The target, a flavin reductase like domain-containing protein from Pseudomonadota, or possibly one domain of it: MSVCADQFREGMRRLAASVTILTTRLADGTRIGMTATAVCSVSGEPPTLLCCINRTNATHRAFTETGFYAVNVLAMGEQDIASRFAARMEPEERFGRGAWTQLETGAPILESAAAAFDCRIVQTMEAGSHSIFLGEILSIAVRGGHVMPLLYAHGDYGGFSGPRTALDAIFWTPDWQVYDQ

The starting design, a 67-residue minibinder: GELTPEEYNALRVLAVAAFSPGGLLEPKHPKPSEFDSADEALAEAMKDPEFRKIAEKVLEAIRAIRQ

Modelled complex:
């Protein structure tokens, strides 16, 4: 079954420059996730995206063990969730905010997300200190209505506001407290 | 060769990661917070031969998926 082209197009529109939560679920049921902006579309046929994760992050190990992940595009107003998944916390404690469900792989899907992509890892590549996880999209959830994704640039959170104020929000470091707006 | 928009975006993601703490280029180059955009970070990263080798591998993998 292929991903619907309209959902793919709308989901990718919301992903651009957005703050996301990458998630997976271990065999024992433990949920793992992290805040990330290093995510982008790779192909529409087959529907594919990638994420780039520092190998020292616990989420990196989890992805290599599970072989699947979800990309949850946060909506405007979900800064608390972004901060939580970037803070030092026990893995399951991070999921105490938000309502989480599943699609096909079992990866946690945030019900309130602007868009969520449920992916199987089809290839992993090492890029220095980071690994790139190419994910074939098995299912997409796109929140109905007009939804503004959460953006992050220059240490601030924000919404899409047009070309001259459009945030190029992929500058994220582990040392920053949170994505602030 | 020429880059598709998806390929270009993938390289921008790589460049930002390379300048992040613990990244390939962190010790040699400006920190990510000093770039005005991911485009600027990519332009700087492409000056580094090690980054270019990694970029080539990533592009190869992406193109293989499309085949």
């Amino acid at each position: 079954m292929s991903v619907c082209a309209d959902q793919f197009r709308e989901g990718m529109r919301r992903l651009a420059a957005s703050v996301t939560i990458l998630t997976t679920r271990l065999a024992d049921g433990t949920r793992i996730g992290m805040t990330a902006t290093a995510v982008c579309s790779v192909s529409g046929e087959p529907p594919t995206l990638l994420c780039c994760i520092n190998r020292t992050n616990a989420t990196h190990r989890a992805f290599t063990e599970t072989g699947f992940y979800a990309v949850n595009v946060l909506a405007m107003g979900e800064q608390d969730i972004a901060s939580r998944f970037a803070a030092r916390m026990e893995p399951e404690e991070r999921f105490g905010r938000g309502a989480w469900t599943q699609l096909e792989t079992g990866a946690p899907i945030l019900e309130s997300a602007a868009a969520a992509f449920d992916c199987r890892i089809v290839q992993t590549m090492e890029a220095g200190s980071h690994s790139i996880f190419l994910g074939e999209i098995l299912s997409i959830a796109v929140r109905g209505g007009h939804v503004m994704p959460l953006l992050y640039a220059h240490g601030d959170y924000g919404g899409f506001s047009g070309p001259r104020t459009a945030l190029d929000a992929i500058f994220w470091t582990p040392d920053w407290q949170v994505y602030d707006q | 060769g020429e880059l598709t928009p998806e390929e270009y975006n993938a390289l921008r993601v790589l460049a930002v990661a390379a300048f992040s703490p613990g990244g390939l280029l962190e010790p040699k180059h400006p920190k990510p917070s000093e770039f005005d955009s991911a485009d600027e970070a990519l332009a700087e990263a492409m000056k580094d031969p090690e980054f270019r080798k990694i970029a080539e591998k990533v592009l190869e993998a992406i193109r293989a998926i499309r085949q």

The site is a largely nonpolar surface of strands edged by loops. On the binder's first helix, Glu6, Asn9 and Val13 lie along the target from Ala38 to Val42. The following loop makes backbone hydrogen bonds to target Asn54 and Ser129, and the third helix covers a patch that includes target Val42, Pro46, Met125, Ala127, Ile132 and Leu134. All structures and binding outcomes described here are computed, not measured. Each step mutates the incumbent, the best design so far, and is compared with it.

Step 1 is Ala17Glu, in the first helix, where the alanine rests against target His130. The variant is predicted to bind better and becomes the incumbent. The binder shifts, and the glutamate hydrogen-bonds to His130 while touching target Ala38 and Cys52. Its length probably lets it fill space and offer the histidine a polar partner, neither of which a methyl group does well.

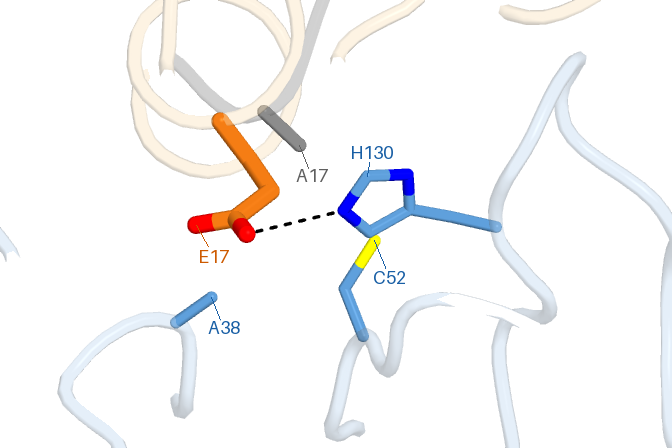
Ala17Glu beside target Ala38, Cys52 and His130, with the old side chain gray, the new one orange and target residues blue. Dashes in these pictures mark polar contacts in a single prediction; the text follows the consensus of the predictions, so the two can differ.

Step 2, Leu14Asp, replaces a first-helix leucine lying against target Cys52 and Ile132. It ranks far worse and is dropped. The model cannot place the variant with confidence, plausibly because a short, charged side chain must shed water to enter this nonpolar patch and gains little in return.

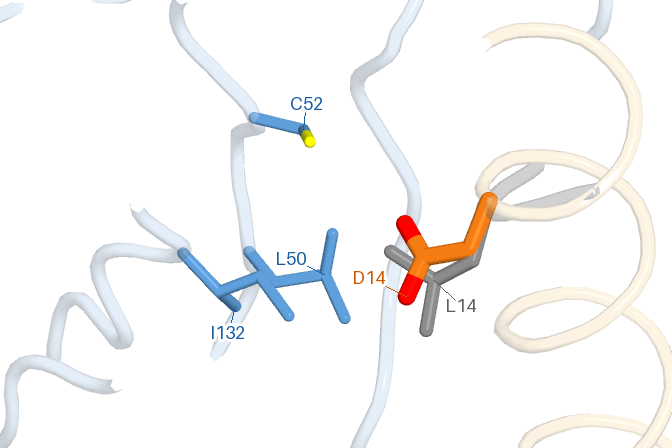
Leu14Asp laid onto the earlier pose, with target Leu50, Cys52 and Ile132.

Step 3 combines Leu14Phe/Glu17Met/Ile62Val. Leu14 meets target Cys52 and Ile132, Glu17 bonds to target His130, and Ile62, in the third helix, touches target Val42. By the model, this design is much less likely to bind. No reliable complex emerges. Methionine cannot replace the carboxylate's hydrogen bond, though crowding by phenylalanine or the shorter reach of valine could also contribute.

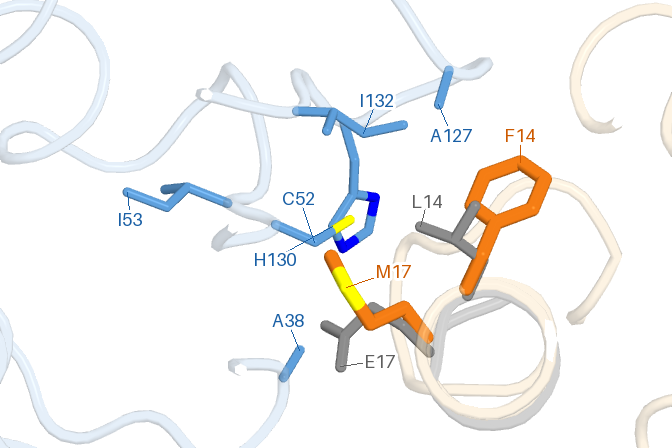
Glu17Met and Leu14Phe overlaid on the earlier pose, among target Ala38, Cys52, His130 and Ile132.

In step 4, Glu34Tyr changes a loop residue that has no lasting contact with the target. The result is a far poorer predicted binder, with an uncertain placement. The contacts do not explain the loss.

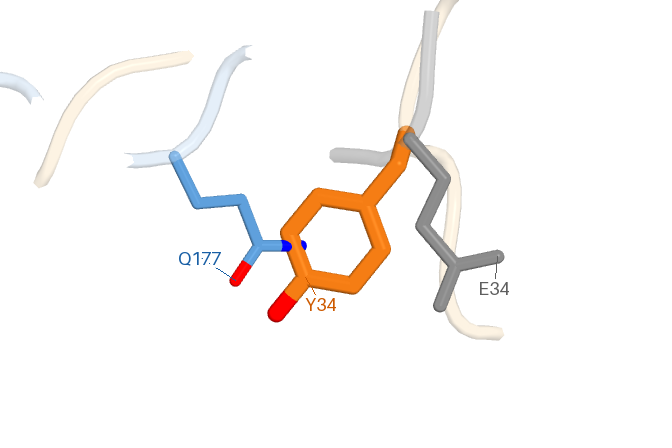
Glu34Tyr superimposed on the earlier pose, with target Gln177.

Step 5, Glu17Ala/Ser33Gly, reverts the glutamate that meets target Ala38, Cys52 and His130, and changes a loop serine with no regular partner. The modelled interaction gets much weaker, and the binder finds no definite position. Losing the bond to His130 is a likely cause, in line with step 1, but glycine may also loosen the loop.

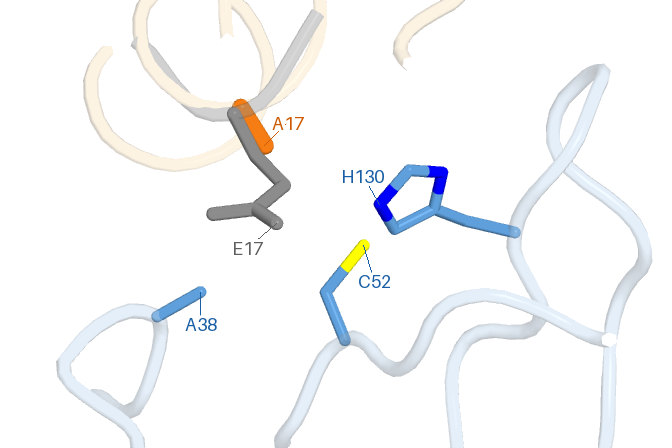
Glu17Ala laid onto the earlier pose, with target Ala38, Cys52 and His130.

Step 6 makes Val16Ile/Glu34Pro, in the first helix and the loop respectively; neither residue consistently touches the target in the incumbent. The pair ranks worse. There is no trustworthy structure to inspect, so the added bulk on the helix cannot be separated from proline's restriction of the loop backbone.

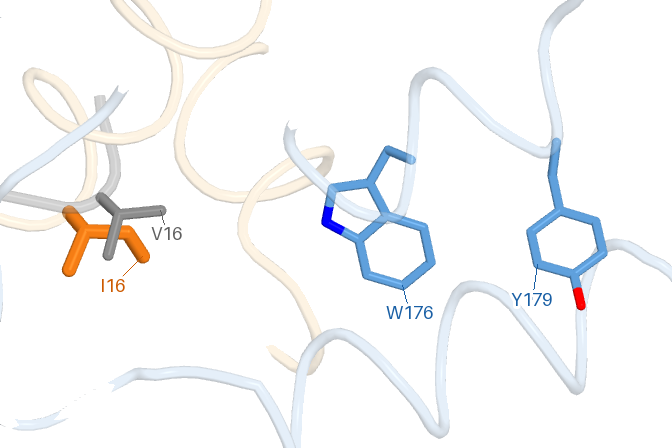
Val16Ile with target Trp176 and Tyr179.

Step 7, Leu14Arg/Ser33His, alters the leucine on target Cys52 and Ile132 together with the unengaged loop serine. Predicted binding is far worse, and the model settles on no clear arrangement. Taken with step 2, this suggests that the patch under binder position 14 accepts neither charge, although the histidine may share the blame.

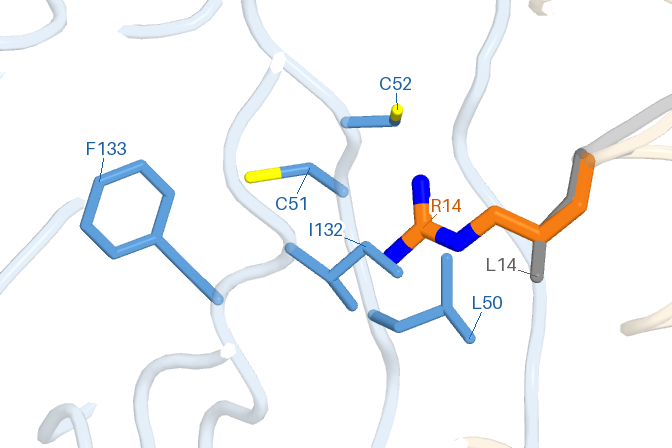
Leu14Arg overlaid on the earlier pose, near target Leu50, Cys52, Ile132 and Phe133.

Step 8 is Asn9Tyr/Glu34Lys/Arg66Tyr. Asn9, in the first helix, grazes target Cys40; Glu34 has no steady partner; and Arg66, near the end of the third helix, brushes target Val42, Ser43 and Glu45. The variant ranks much worse and cannot be placed reliably. Bulky rings at the edge of the interface or the charge reversal in the loop could be responsible.

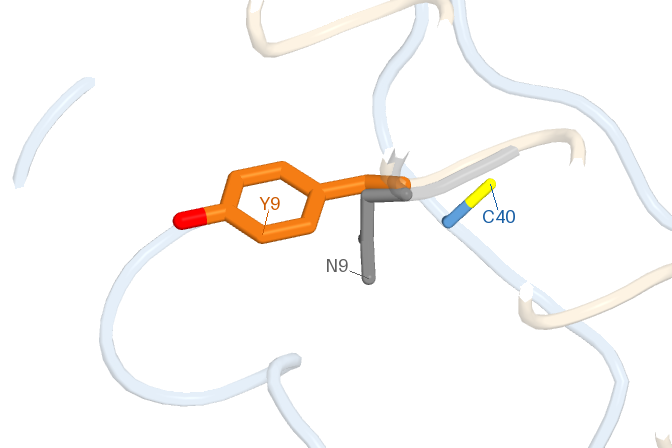
Asn9Tyr superimposed on the earlier pose, beside target Cys40.

In step 9, Gly23Gln adds a side chain where the loop skims target Ser129 and His130. The model finds binding far less likely and leaves the geometry unresolved. Glycine allows close approaches and backbone angles that other residues disfavor, and this loop may need that freedom.

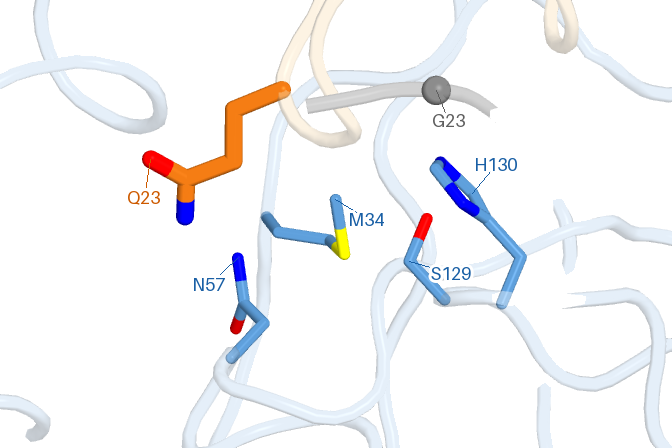
Gly23Gln laid onto the earlier pose, with target Met34, Asn57, Ser129 and His130.

Step 10, Leu24Ala, trims the next loop residue, which lightly touches target Gly128 and Ser129. It is a poorer predicted binder, so the step 1 design remains the incumbent. With no dependable complex to examine, one tentative reading is that a longer side chain helps support the loop.

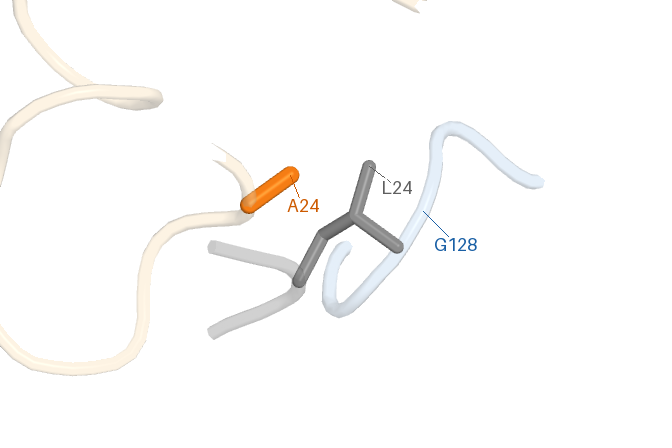
Leu24Ala beside target Gly128.

Step 11, Pro21Asp, replaces a loop proline in marginal contact with target Asn54. The modelled interaction gets stronger, and the mutation is carried forward. The aspartate has no steady partner itself, but the binder shifts: the backbone bond of Gly22 moves from target Ser129 to Asn54, the Gly23 backbone takes over Ser129, and Leu24 reaches target Ala127. Glu17 loses touch with target Cys52. The benefit appears indirect, perhaps because removing the proline ring lets the loop resettle.

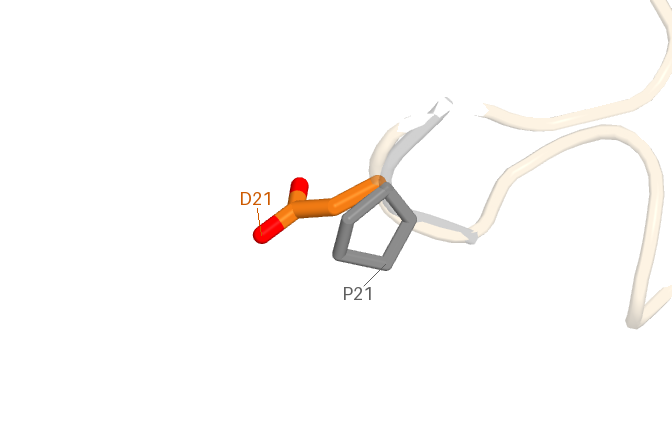
Pro21Asp, with the old binder laid onto the new pose and no target residue close enough to draw.

Step 12 changes the third helix with Ile54Leu/Ile62Ala/Arg66Leu. Ile54 sits on target Ala127 and Ile62 on target Val42, whose backbone now takes a hydrogen bond from Arg66. This design is predicted to bind far worse and has no convincing placement. Leucine cannot make the arginine's bond, and alanine covers less surface, so a weakened hold around Val42 is a reasonable guess.

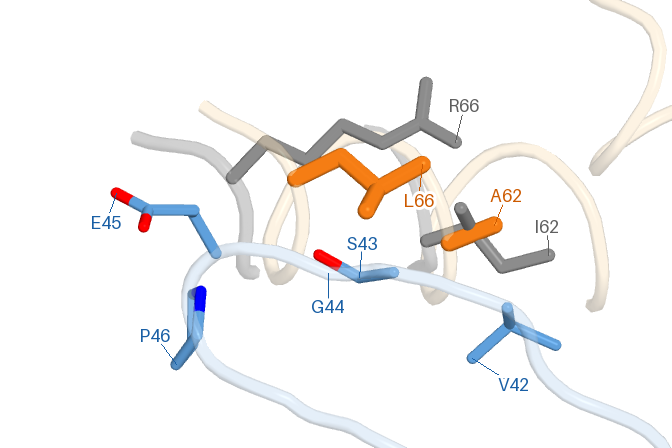
Arg66Leu and Ile62Ala overlaid on the earlier pose, along target Val42 to Pro46.

Step 13, Arg12Leu/Glu17Lys, pairs a first-helix arginine that lacks a regular contact with the glutamate touching target Ala38 and bonding to target His130. The ranking is far worse, and the binder's position is left in doubt. Lysine cannot accept a hydrogen bond as glutamate does, which fits the other losses at position 17, though Arg12Leu is not tested alone.

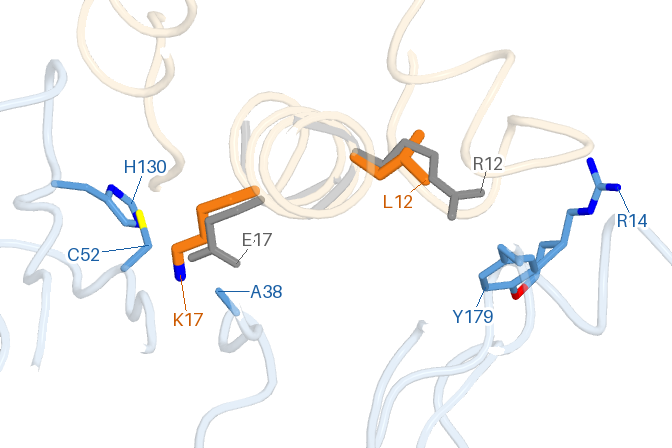
Glu17Lys and Arg12Leu superimposed on the earlier pose, with target Arg14, Ala38, Cys52, His130 and Tyr179.

Step 14 is Gly23Asn/Val58Leu/Arg66Phe. The Gly23 backbone bonds to target Ser129, Val58 in the third helix lies against target Met125, and Arg66 bonds to the backbone of target Val42. The modelled interaction weakens greatly, with no credible structure. Both hydrogen bonds may be disrupted, and the effect of the larger leucine is unknown.

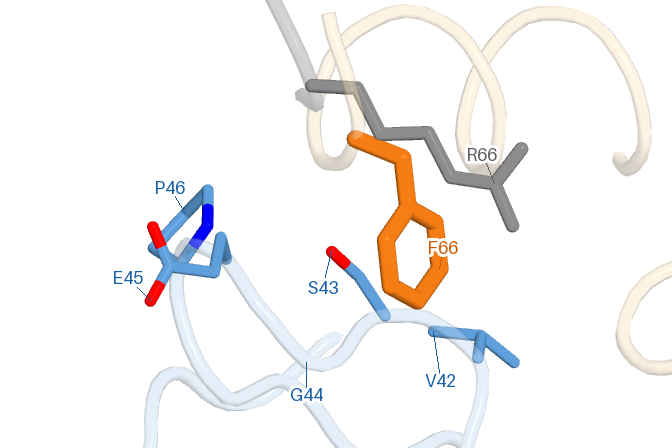
Arg66Phe laid onto the earlier pose, along target Val42 to Pro46.

Step 15, Leu14Ile/Ala38Gln, changes the leucine on target Cys52 and Ile132 and the binder's own Ala38, a second-helix residue without a stable contact. The variant ranks better and takes over as incumbent. Ile14 keeps Ile132 but leaves Cys52, which Glu17 regains as the binder moves. Binder Ala18 meets target His130, while Gly23 loses its bond to target Ser129 and Leu24 leaves target Ala127 and His130. A differently branched nonpolar side chain may seat the helix better, but the glutamine could contribute too.

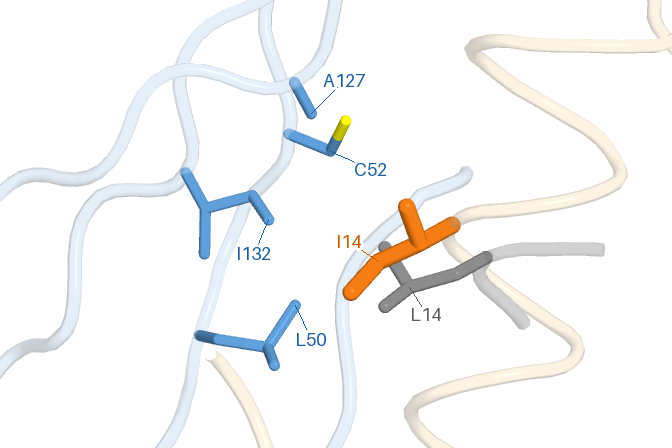
Leu14Ile among target Leu50, Cys52, Ala127 and Ile132.

In step 16, Ser33Ile replaces the loop serine, which by now just reaches target Ala153 and His154. The model rates this design less likely to bind, and it is set aside. The isoleucine finds no lasting partner. In the shifted complex, binder Lys57 bonds to the backbone of target Glu126, but Ala18 loses target His130. A branched, nonpolar residue may disturb the loop without burying anything useful.

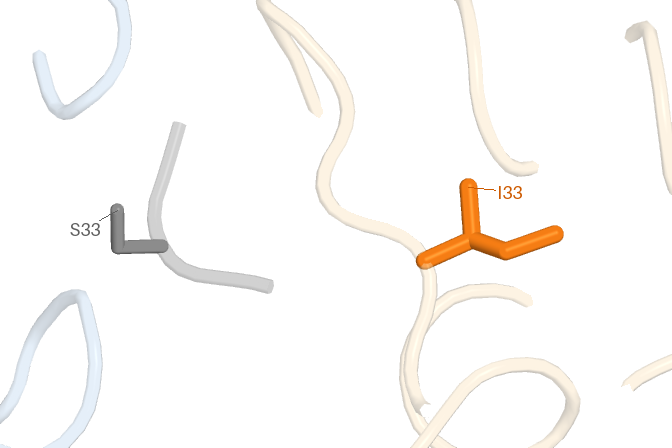
Ser33Ile, with the old binder laid onto the new pose and no target residue within drawing range.

Step 17, Ala10Val, enlarges a first-helix alanine in glancing contact with target Cys40, Val42 and Leu50. It is predicted to bind much worse. The valine does press against Cys40 and Leu50, and the Gly22 backbone bonds to target Ser129, but Ala18 comes off target His130 and Ile65 off target Thr48. The extra bulk probably acts as a wedge, improving local contact at the expense of the overall fit.

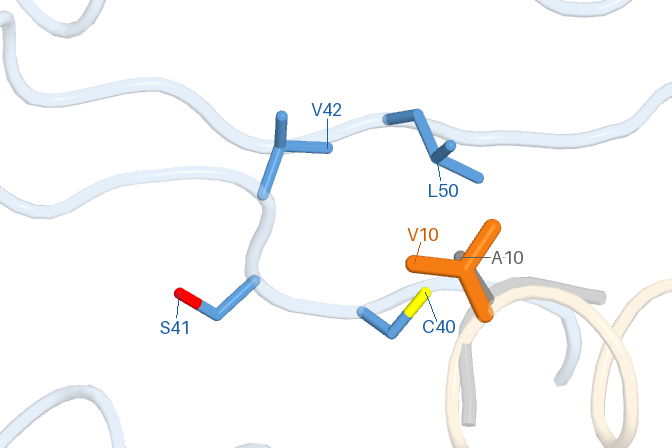
Ala10Val with target Cys40, Ser41, Val42 and Leu50.

Step 18 is Leu24Gln/Ile54Val/Lys57Met. Leu24 no longer has a steady contact; in the third helix, Ile54 rests on target Ala127 and Lys57 grazes target Met125. The combination is a better predicted binder and is kept. Gln24 stays unengaged, Val54 retains Ala127, and Met57 settles against Met125, while a shift brings binder Phe19 onto Ala127. Methionine plausibly suits this nonpolar neighbor better than lysine does, although no mutation here can be credited individually.

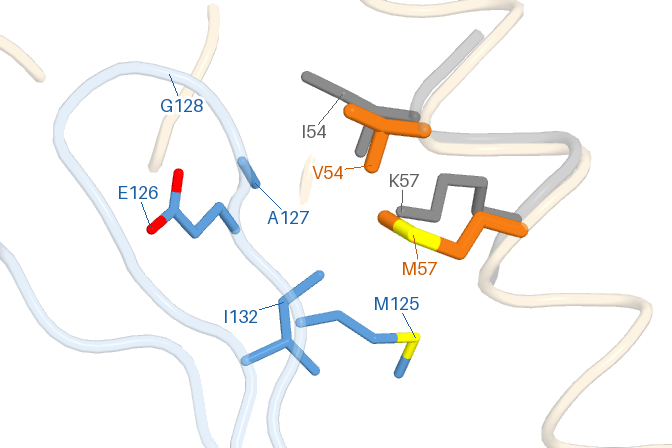
Ile54Val and Lys57Met with target Met125, Glu126, Ala127, Gly128 and Ile132.

The step 18 design is the best overall. It carries Leu14Ile/Ala17Glu/Pro21Asp/Leu24Gln/Ala38Gln/Ile54Val/Lys57Met, ranks far better than the start and has a confidently predicted interface.

Its sequence: GELTPEEYNALRVIAVEAFSDGGQLEPKHPKPSEFDSQDEALAEAMKDPEFRKVAEMVLEAIRAIRQ

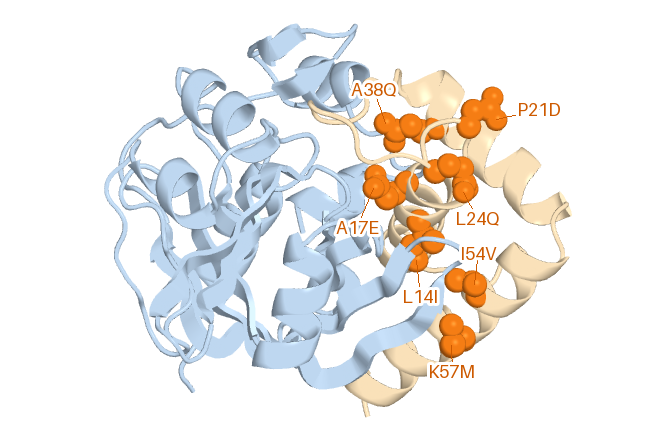
The final complex, with the target pale blue, the binder pale orange and the side chains that differ from the start as orange spheres.

The predictions favor a binder that lays two helices across the target's nonpolar strands and secures them with well-placed hydrogen bonds. On the first helix, the clearest preference is glutamate at position 17, bonding to target His130 and touching target Ala38 and Cys52. Every variant that replaces it ranks far worse, though each carries other mutations. Position 14 favors isoleucine or leucine against target Ile132, and variants with a charge or an aromatic ring there fare badly. Position 10 is best left small. Glu6, bonded to target Ser41, and Val13, on target Ala38 and Cys40, extend this face but are never varied.

On the third helix, the favored design puts Val54 on target Ala127; Met57, Val58 and Ala61 around target Met125; Ile62 on target Val42; and Ile65 against target Pro46, Thr48 and Leu134. Arg66 ends this nonpolar stripe with a bond to the target's Val42 backbone. Designs with a hydrophobic replacement for that arginine, or a smaller residue at 62, are much poorer predicted binders, although the evidence comes only from combinations.

In the binder's loop, the predictions favor aspartate over proline at 21, glycine at 23, something longer than alanine at 24, serine at 33 and glutamate at 34. The final model also has binder His29 bonding to target Tyr157, Glu34 against target His154, and Arg12 and Phe35 on target Trp172. A loop position without an apparent contact should not be assumed free to change, since single mutations at such marginal positions move predicted binding in both directions.